# Editing an antibody against a Paenibacillaceae post-transcriptional regulator

The target was a post-transcriptional regulator from Paenibacillaceae, or possibly one domain of it.

Target sequence (residues named without a prefix): MKTIGQMMTELTDEQIEAAFHENEEWRKTGVLQEGILRSTYDRFCEINGGVTYMIHLITEPLLYEMVKRYRARLLK

Starting antibody Fv (heavy chain H: and light chain L:, each numbered sequentially): VH: EVQLVQSGAEVKKPGSSVKVSCKASGYTFTKHLIHWVRQAPGQGLEWIGYIDPKRGYTKYAQKFQGRVTLTSDKSTSTAYMELSSLRSEDTAVYYCARDSNYSGWLDVWGQGTTVTVSS VL: DIQMTQSPSSLSASVGDRVTITCRASEHIETYLSWYQQKPGKVPKLLIYNADRLREGVPSRFSGSGSGTDFTLTISSLQPEDVATYYCQHYFTFPLTFGQGTRLEIK

Co-folded model of the target and the binder:
């Protein structure tokens, strides 16, 4: 079974950046548009037997992955 | 325009069952959860449960577990709530409500269906 | 389950007053809290989501604040049409729960 965090690690830097913008628009409008975040959430539900989770649980794994990548760039 | 239109008022006897429908329009039915919330006369709001029309998954408040069944029909964009073993304290207005992309806050509400349980 | 407790249960205020309604969660819910307005004889209407985000079309006199366990709905200048019962609701985990409601009237 794959966690959302593991799925975030599989995204490219460009996809992570797109997901960040989707998350920022979601915070602003309350509406999560079609895109990287929604597709990642839907795939997570599918892999986990079709169980429905609160979609906001994707927020922490996204932010954590972003921080890891930015930290890696700062230490270079 | 996003709308939820519910079936009409019901008068029921104790021990019977009621099934309320909630027809959705103006959005993609399978991209949002449908929640059911009730309000007894003069009382507050009480969450009953939800259905995920995309996956068929349901979750119920513990108080209703065993008495409530939530279903949906993708072909008609309609959600249903069935409540069995009715008692007088089940007298309430029953709402269906859409959440925003599985977020848990309820952005569109149906007009409500009054269910009256009396002997 | 997470319990939501509102204060006060009811209040009366004058047009133009600043009105504050509070909501306390029994557990930390971060900012996963919404506020609803229910006018007499009407269905509930979403006002605020994510603790402090106004829904499109909601008058700017409404605002929300808080995180964790303590949340506030504020009406900066009460208007006659704001007579309603106000409910908070968390969506941190299932089950969803509502506060018991705060009934607001005009003096």
């Amino acid at each position: 079974m794959k966690t959302i965090g593991q799925m975030m690690t599989e995204l490219t830097d460009e996809q992570i950046e797109a997901a960040f913008h989707e998350n920022e628009e979601w915070r602003k409008t309350g509406v999560l548009q079609e895109g990287i975040l929604r597709s990642t959430y839907d795939r997570f539900c599918e892999i986990n037997g079709g169980v429905t989770y609160m979609i906001h649980l994707i927020t922490e794994p996204l932010l954590y992955e972003m921080v890891k990548r930015y930290r890696a760039r700062l230490l270079k | 325009e996003v709308q939820l239109v519910q079936s009409g008022a019901e008068v029921k006897k104790p021990g019977s069952s009621v099934k309320v429908s909630c027809k959705a329009s103006g959005y993609t039915f399978t991209k949002h959860l449908i929640h059911w919330v009730r309000q007894a006369p003069g009382q507050g709001l009480e969450w009953i449960g939800y259905i995920d029309p995309k996956r068929g998954y349901t979750k119920y408040a513990q108080k209703f577990q065993g008495r409530v069944t939530l279903t949906s029909d993708k072909s008609t964009s309609t959600a249903y709530m069935e409540l069995s073993s009715l008692r007088s304290e089940d007298t309430a207005v029953y709402y269906c409500a859409r959440d925003s992309n599985y977020s848990g806050w309820l952005d569109v509400w149906g007009q409500g269906t009054t269910v009256t349980v009396s002997s | 389950d997470i319990q939501m407790t509102q204060s006060p249960s009811s209040l009366s205020a004058s047009v133009g007053d600043r009105v504050t309604i509070t909501c306390r969660a029994s557990e930390h819910i971060e900012t996963y809290l919404s506020w609803y307005q229910q006018k007499p004889g009407k269905v509930p209407k979403l006002l605020i989501y994510n603790a402090d985000r106004l829904r499109e079309g909601v008058p700017s006199r409404f605002s929300g604040s808080g995180s964790g366990t303590d949340f506030t709905l504020t009406i900066s200048s009460l208007q006659p049409e704001d007579v309603a019962t106000y409910y908070c609701q968390h969506y941190f985990t299932f089950p969803l729960t509502f506060g018991q409601g705060t009934r607001l009237e005009i003096k």

All structures and binding outcomes here were predicted by computer, and none was measured.

1. The first trial combined H:L33N and L:R53S. H:Leu33 had rested against target Thr52, while L:Arg53 had hydrogen-bonded to the backbone of target Arg27, close to its like charge. The result was a predicted loss, so the starting design stayed. Neither new residue held a steady contact, and H:Tyr50 and H:Asp52 also let go of Thr52. Disruption around that threonine may have been the cost, though the edits were not tested separately.

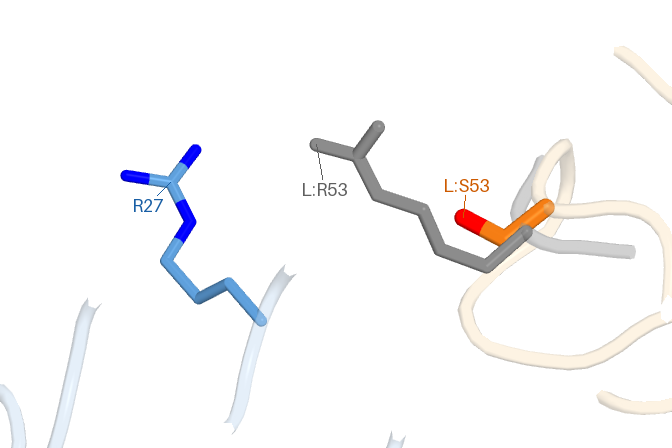
L:R53S beside target Arg27, with the old side chain in gray, the new one in orange and the target in blue. Only one of the repeated predictions is pictured each time, with dashes for its possible hydrogen bonds; the text goes by what most predictions agree on, which may be fewer bonds.

2. Next came H:G56D and L:F92Y. H:Gly56 had no steady target contact, and L:Phe92 had hydrogen-bonded through its backbone to target His56. A predicted gain made this the best design so far, and both edits were carried forward. H:Asp56 remained out of contact and L:Tyr92 kept the same backbone bond, so the contacts did not explain the improvement.

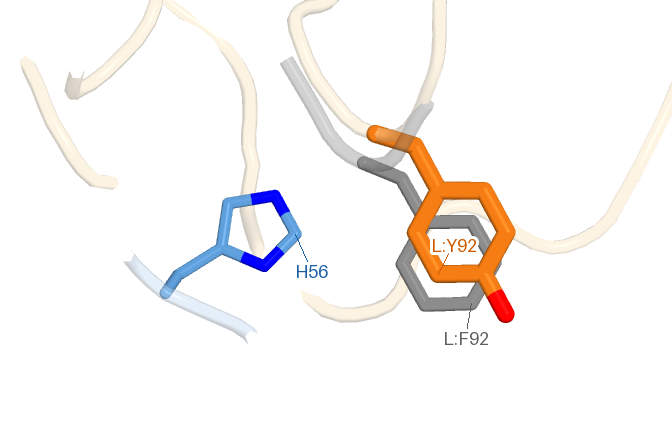
L:F92Y beside target His56.

3. This trial made H:D56N, H:S100T, L:Y92F and L:P95S. H:Ser100 had grazed target Gly30 and Val31, L:Tyr92 had bonded to His56, and the other two had no steady contact. Predicted binding was about the same, and the edits were dropped. H:Thr100 brushed Val31, L:Phe92 only skimmed His56, and L:Phe94 gained packing against target Tyr53. These small shifts may have balanced out.

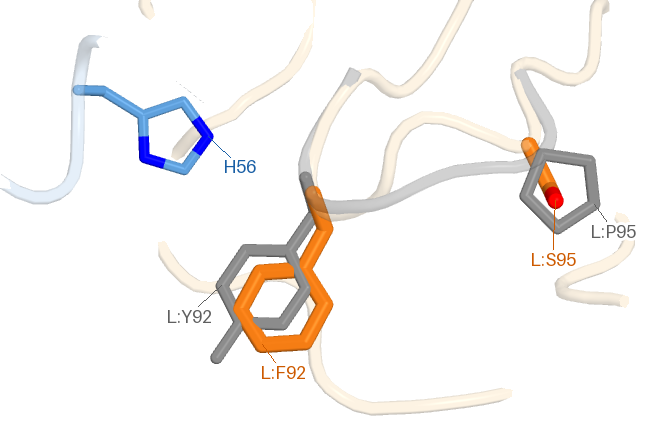
L:Y92F and L:P95S, shown with target His56.

4. H:K54E, H:R55G, L:Y92R and L:L96N went in together. H:Arg55 had formed a salt bridge with target Asp42 and lain against Cys45 and Gly50, with H:Lys54 just reaching Asp42. L:Tyr92 had bonded to His56, and L:Leu96 had grazed Met54. The predicted loss was large. The antibody could not be placed confidently, leaving no new contacts to inspect. Removing two positive charges and adding a negative one beside Asp42 was a plausible contributor.

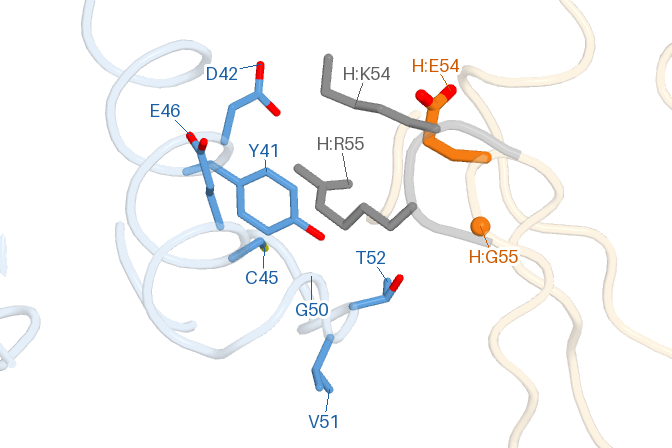
H:R55G and H:K54E, with target residues including Asp42, Cys45 and Gly50.

5. L:T31D changed a threonine in the first light-chain loop that had no steady target contact. The prediction hardly moved, and the edit was not kept. L:Asp31 made only glancing contact with target Arg27, apparently too little for the opposite charges to help. Elsewhere, the third heavy-chain loop gained packing against Trp26 while giving some up at Arg38 and Ile55.

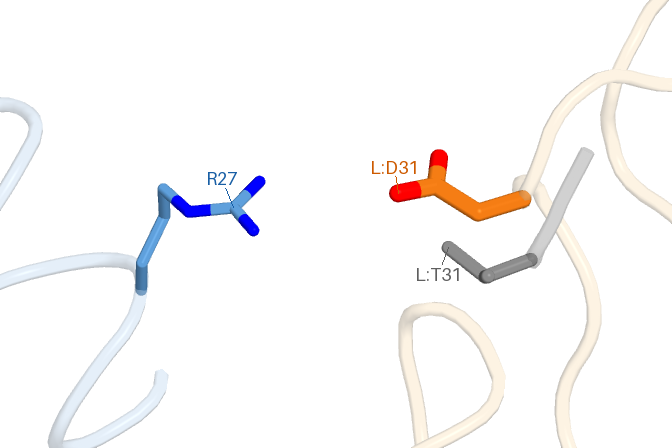
L:T31D beside target Arg27.

6. H:Y102F removed a hydroxyl group in the third heavy-chain loop. H:Tyr102 had nestled among target Arg38, Tyr41, Thr52 and Ile55, with a backbone-to-backbone hydrogen bond to Ile55. This single edit produced a predicted loss. H:Phe102 retained the backbone bond and the packing against Tyr41 and Ile55, but lost Arg38 and Thr52. The hydroxyl probably helped the ring settle against the polar side of this site.

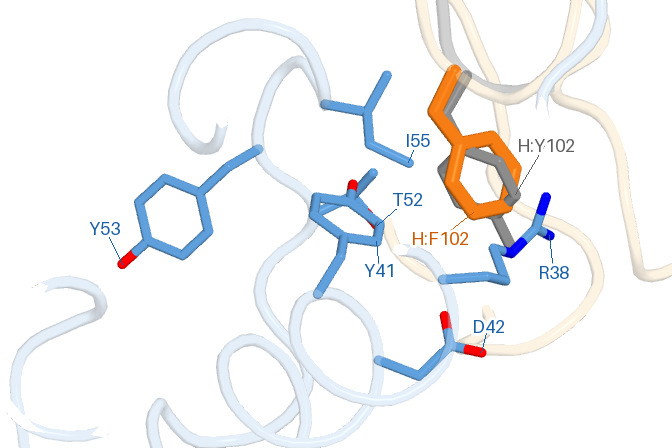
H:Y102F among target residues including Arg38, Tyr41, Thr52 and Ile55.

7. H:S100T was paired with L:R53N. The serine had lightly touched target Gly30 and Val31, and the arginine had bonded to the backbone of Arg27. There was no clear predicted change, so neither edit was retained. H:Thr100 packed against Val31, while L:Asn53 scarcely reached Arg27. H:Asn101 gained a hydrogen bond to Arg38 as H:Tyr102 lost its backbone bond to Ile55, suggesting a roughly even trade.

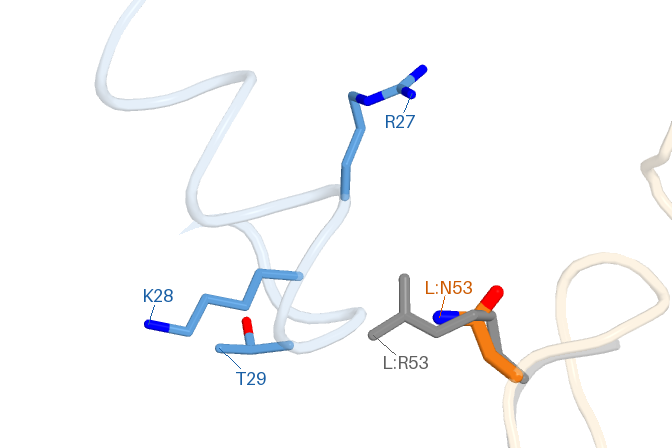
L:R53N with target Arg27, Lys28 and Thr29.

8. The edits here were H:K31R, H:Y57P, H:Y102N and L:T93R. H:Lys31 had made a salt bridge with target Glu34 and a backbone hydrogen bond to Arg38. H:Tyr57 had covered Val51 and Thr52, H:Tyr102 had filled its site by Tyr41, and L:Thr93 had brushed Met54. A large predicted loss followed. H:Arg31 kept the salt bridge but sat near the like charge of Arg38, and H:Pro57 and L:Arg93 only grazed the target. H:Asn102 hydrogen-bonded to Tyr41 and kept the backbone bond, but packed against Tyr41 alone. Losing two aromatic rings likely hurt, although no edit was isolated.

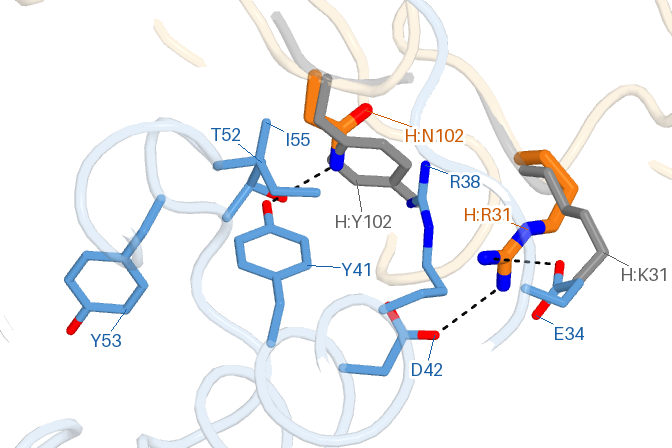
H:Y102N and H:K31R, with target residues including Glu34, Arg38, Tyr41 and Ile55.

9. L:F94Y added a hydroxyl to a ring in the third light-chain loop that had leaned on target Met54. It brought a predicted gain and joined the best design so far. L:Tyr94 still lay against Met54, and the contact changes occurred elsewhere. H:Lys31 now packed against Arg38 and H:Asn101 engaged Trp26 and Arg38, while some other contacts lapsed. The hydroxyl had no evident target partner, so its benefit may have been indirect.

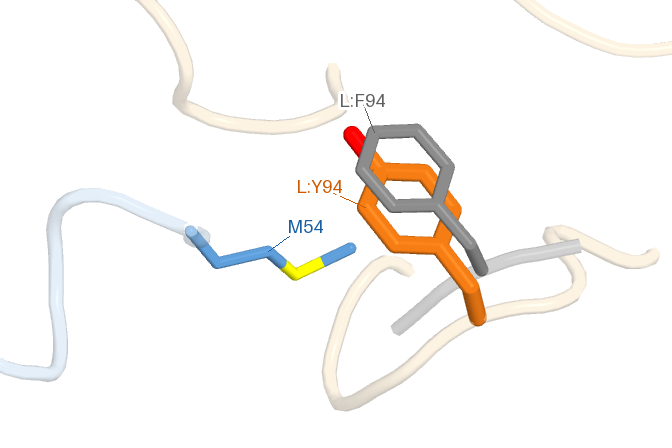
L:F94Y beside target Met54.

10. This trial combined H:Y57F, H:S100L, L:Y32I and L:Y94F. H:Tyr57 had covered target Val51 and Thr52, and H:Ser100 had bonded to the Gly30 backbone. L:Tyr32 had touched His56 and hydrogen-bonded to Glu60, while L:Tyr94 had rested on Met54. Together the edits gave a large predicted loss. H:Phe57 shifted to Gly49 and Gly50, L:Phe94 stayed on Met54, and the bonds to Gly30 and Glu60 disappeared. Every edit removed a hydroxyl, so lost polar anchoring was a reasonable suspect.

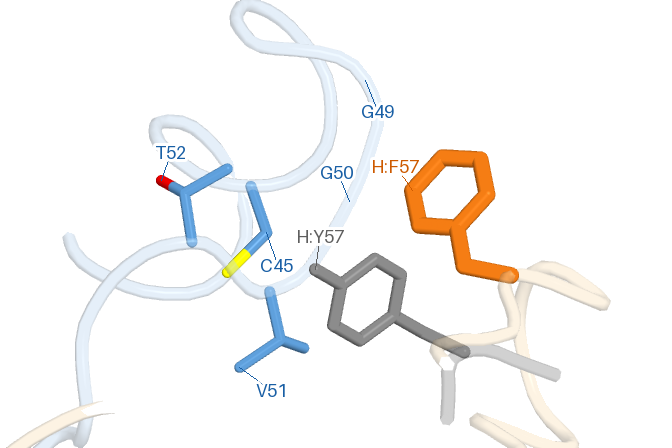
H:Y57F with target Cys45, Gly49, Gly50, Val51 and Thr52.

11. H:R55Y, H:S103G, L:Y49P and L:Y94H were tried as a set. H:Arg55 had paired with target Asp42 and touched Cys45, and H:Ser103 had lain against Trp26. The framework residue L:Tyr49 had bonded to the backbones of Arg27 and Gly30, and L:Tyr94 had contacted Met54. The outcome was a large predicted loss, and no reliable bound arrangement emerged. Removing the charge facing Asp42 or putting proline into a framework strand could each have contributed.

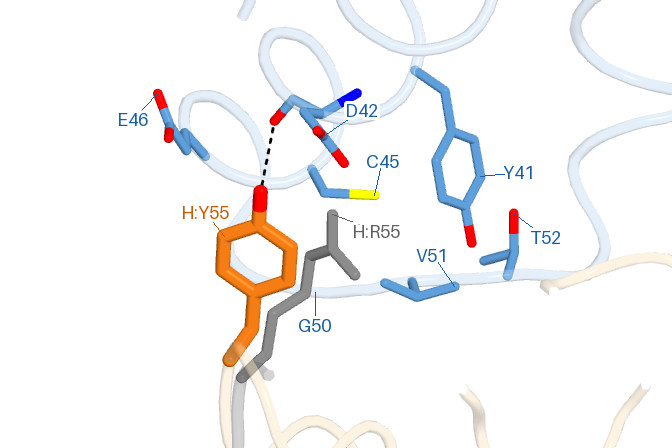
H:R55Y, with target residues including Asp42 and Cys45.

12. Next were H:L33N, H:N101G, H:D107N and L:R55K. H:Leu33 had touched target Thr52, and H:Asn101 had packed against Trp26 and Leu32 while bonding to Arg38. The other two had no steady contact. With a predicted gain, all four entered the best design so far. H:Gly101 formed a backbone-to-backbone hydrogen bond with Gly30, the H:Ser100 backbone bonded to Trp26, and H:His32 met Val31. H:Asn33 grazed Thr52, H:Asn107 brushed Thr29, and L:Lys55 stayed out of contact. Glycine's flexibility may have let the loop fit more closely, but the credit belonged to the group.

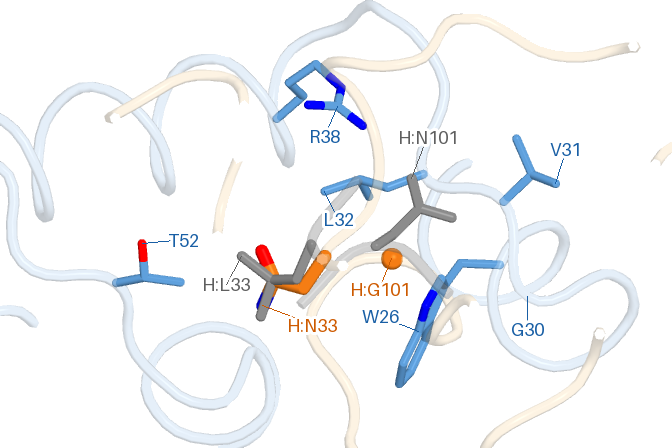
H:N101G and H:L33N, with target residues including Trp26, Gly30, Arg38 and Thr52.

13. L:T93D replaced a threonine that had only skimmed target Met54. Predicted binding stayed level, and the threonine was retained. L:Asp93 touched Met54 just as lightly, suggesting that this side chain lay at the margin of the interface, where a negative charge found no partner.

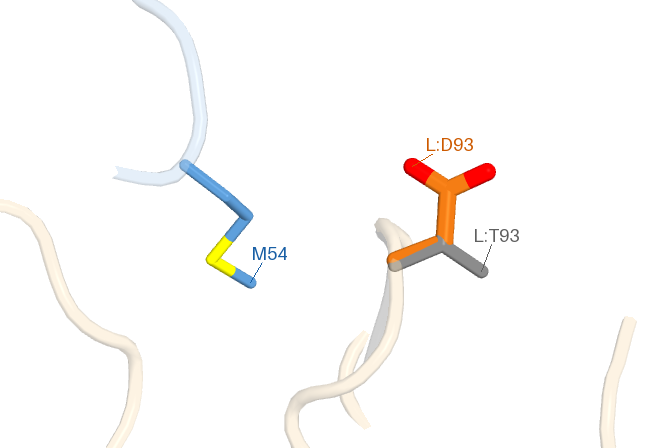
L:T93D beside target Met54.

14. H:Y102W enlarged the aromatic side chain in the third heavy-chain loop. By now, H:Tyr102 packed against target Leu32 and Tyr41, hydrogen-bonded to Arg38 and held its backbone bond with Ile55. The swap caused a large predicted loss. H:Trp102 kept that backbone bond and pressed against Arg38, Tyr41, Thr52 and Ile55, but no longer hydrogen-bonded to Arg38. H:Gly101 also lost its bond to Gly30, and H:His32 left Val31. The bulkier ring probably fitted only by disturbing its neighbors.

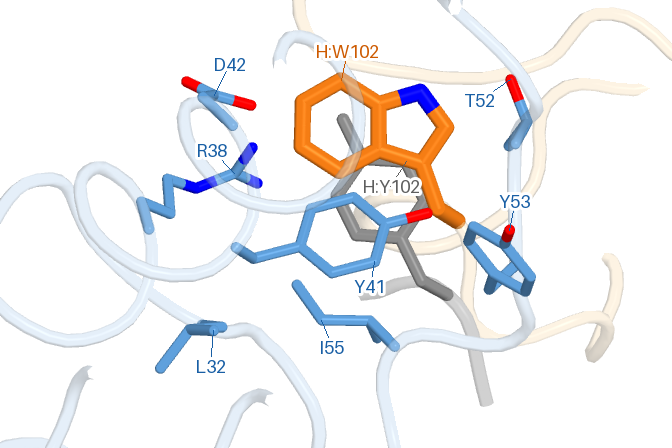
H:Y102W among target residues including Leu32, Arg38, Tyr41, Thr52 and Ile55.

15. L:T31D and L:T93D were then combined. L:Thr31 had no steady contact, and L:Thr93 had grazed target Met54. Neither a predicted gain nor a loss emerged, and the pair was set aside. L:Asp31 stayed clear of the target and L:Asp93 merely brushed Met54, consistent with both positions being peripheral.

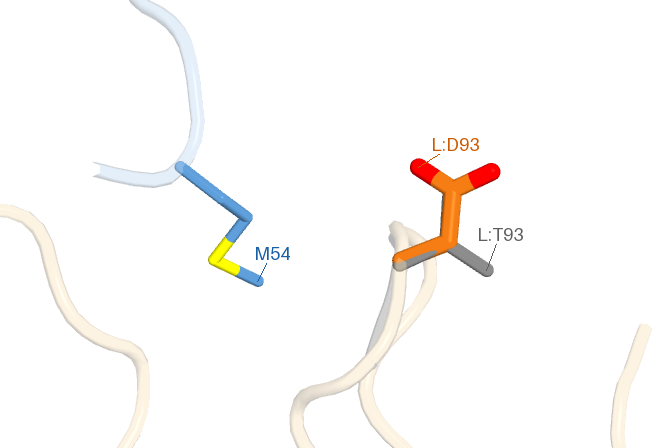
L:T93D, shown with target Met54.

16. This trial made H:R55L, H:Y57H, H:G101I and L:L96Y. H:Arg55 had engaged target Asp42 and Cys45, H:Tyr57 had covered Val51 and Thr52, H:Gly101 had bonded to Gly30, and L:Leu96 had brushed Met54. The set suffered a large predicted loss, and its position on the target was too uncertain to assign contacts. Possible causes included the missing salt bridge and a branched side chain crowding the place where glycine had approached the target.

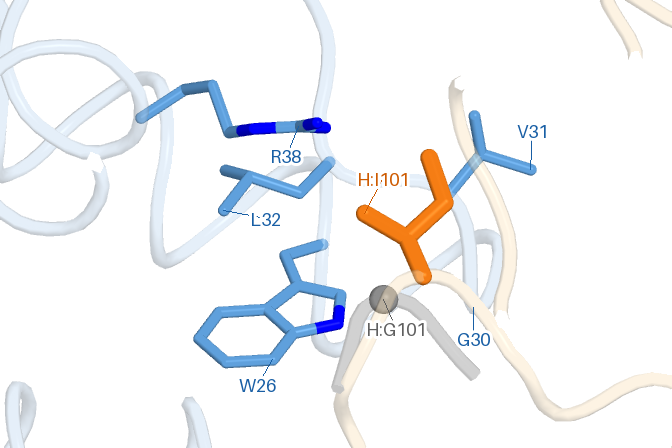
H:G101I with target Trp26, Gly30, Val31, Leu32 and Arg38.

The best design overall came from trial 12 and carried H:L33N, H:G56D, H:N101G, H:D107N, L:R55K, L:F92Y and L:F94Y. It showed a large predicted gain over the start, with moderate confidence in its modelled interface.

Final design: VH: EVQLVQSGAEVKKPGSSVKVSCKASGYTFTKHNIHWVRQAPGQGLEWIGYIDPKRDYTKYAQKFQGRVTLTSDKSTSTAYMELSSLRSEDTAVYYCARDSGYSGWLNVWGQGTTVTVSS VL: DIQMTQSPSSLSASVGDRVTITCRASEHIETYLSWYQQKPGKVPKLLIYNADRLKEGVPSRFSGSGSGTDFTLTISSLQPEDVATYYCQHYYTYPLTFGQGTRLEIK

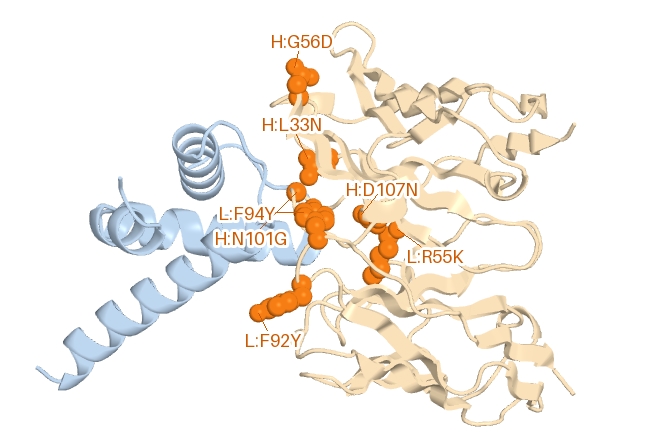
The final complex, with the target in pale blue, the binder in pale orange and side chains that differ from the start as orange spheres.

Against this target, the predictions most clearly favored tyrosine at H:102, with its ring against target Tyr41 and a hydrogen bond to Arg38. Phenylalanine and tryptophan each did worse as single edits, suggesting that both polarity and size mattered. A single edit also favored tyrosine over phenylalanine at L:94, beside target Met54.

With less certainty, because the edits came in groups, the predictions favored arginine at H:55 facing Asp42, tyrosine at H:57 over Val51 and Thr52, and small residues at H:100 and H:101 near Gly30. The modelled interface also rested on H:Lys31 at Glu34, H:Tyr50 and H:Asp52 at Thr52, L:Tyr32 at His56 and Glu60, and L:Tyr49 at Arg27.

The predictions disfavored combinations that removed H:Arg55, stripped several interface hydroxyls or replaced a contacting tyrosine with proline. Adding negative charge at the peripheral positions L:31 and L:93 was tolerated but offered no predicted gain.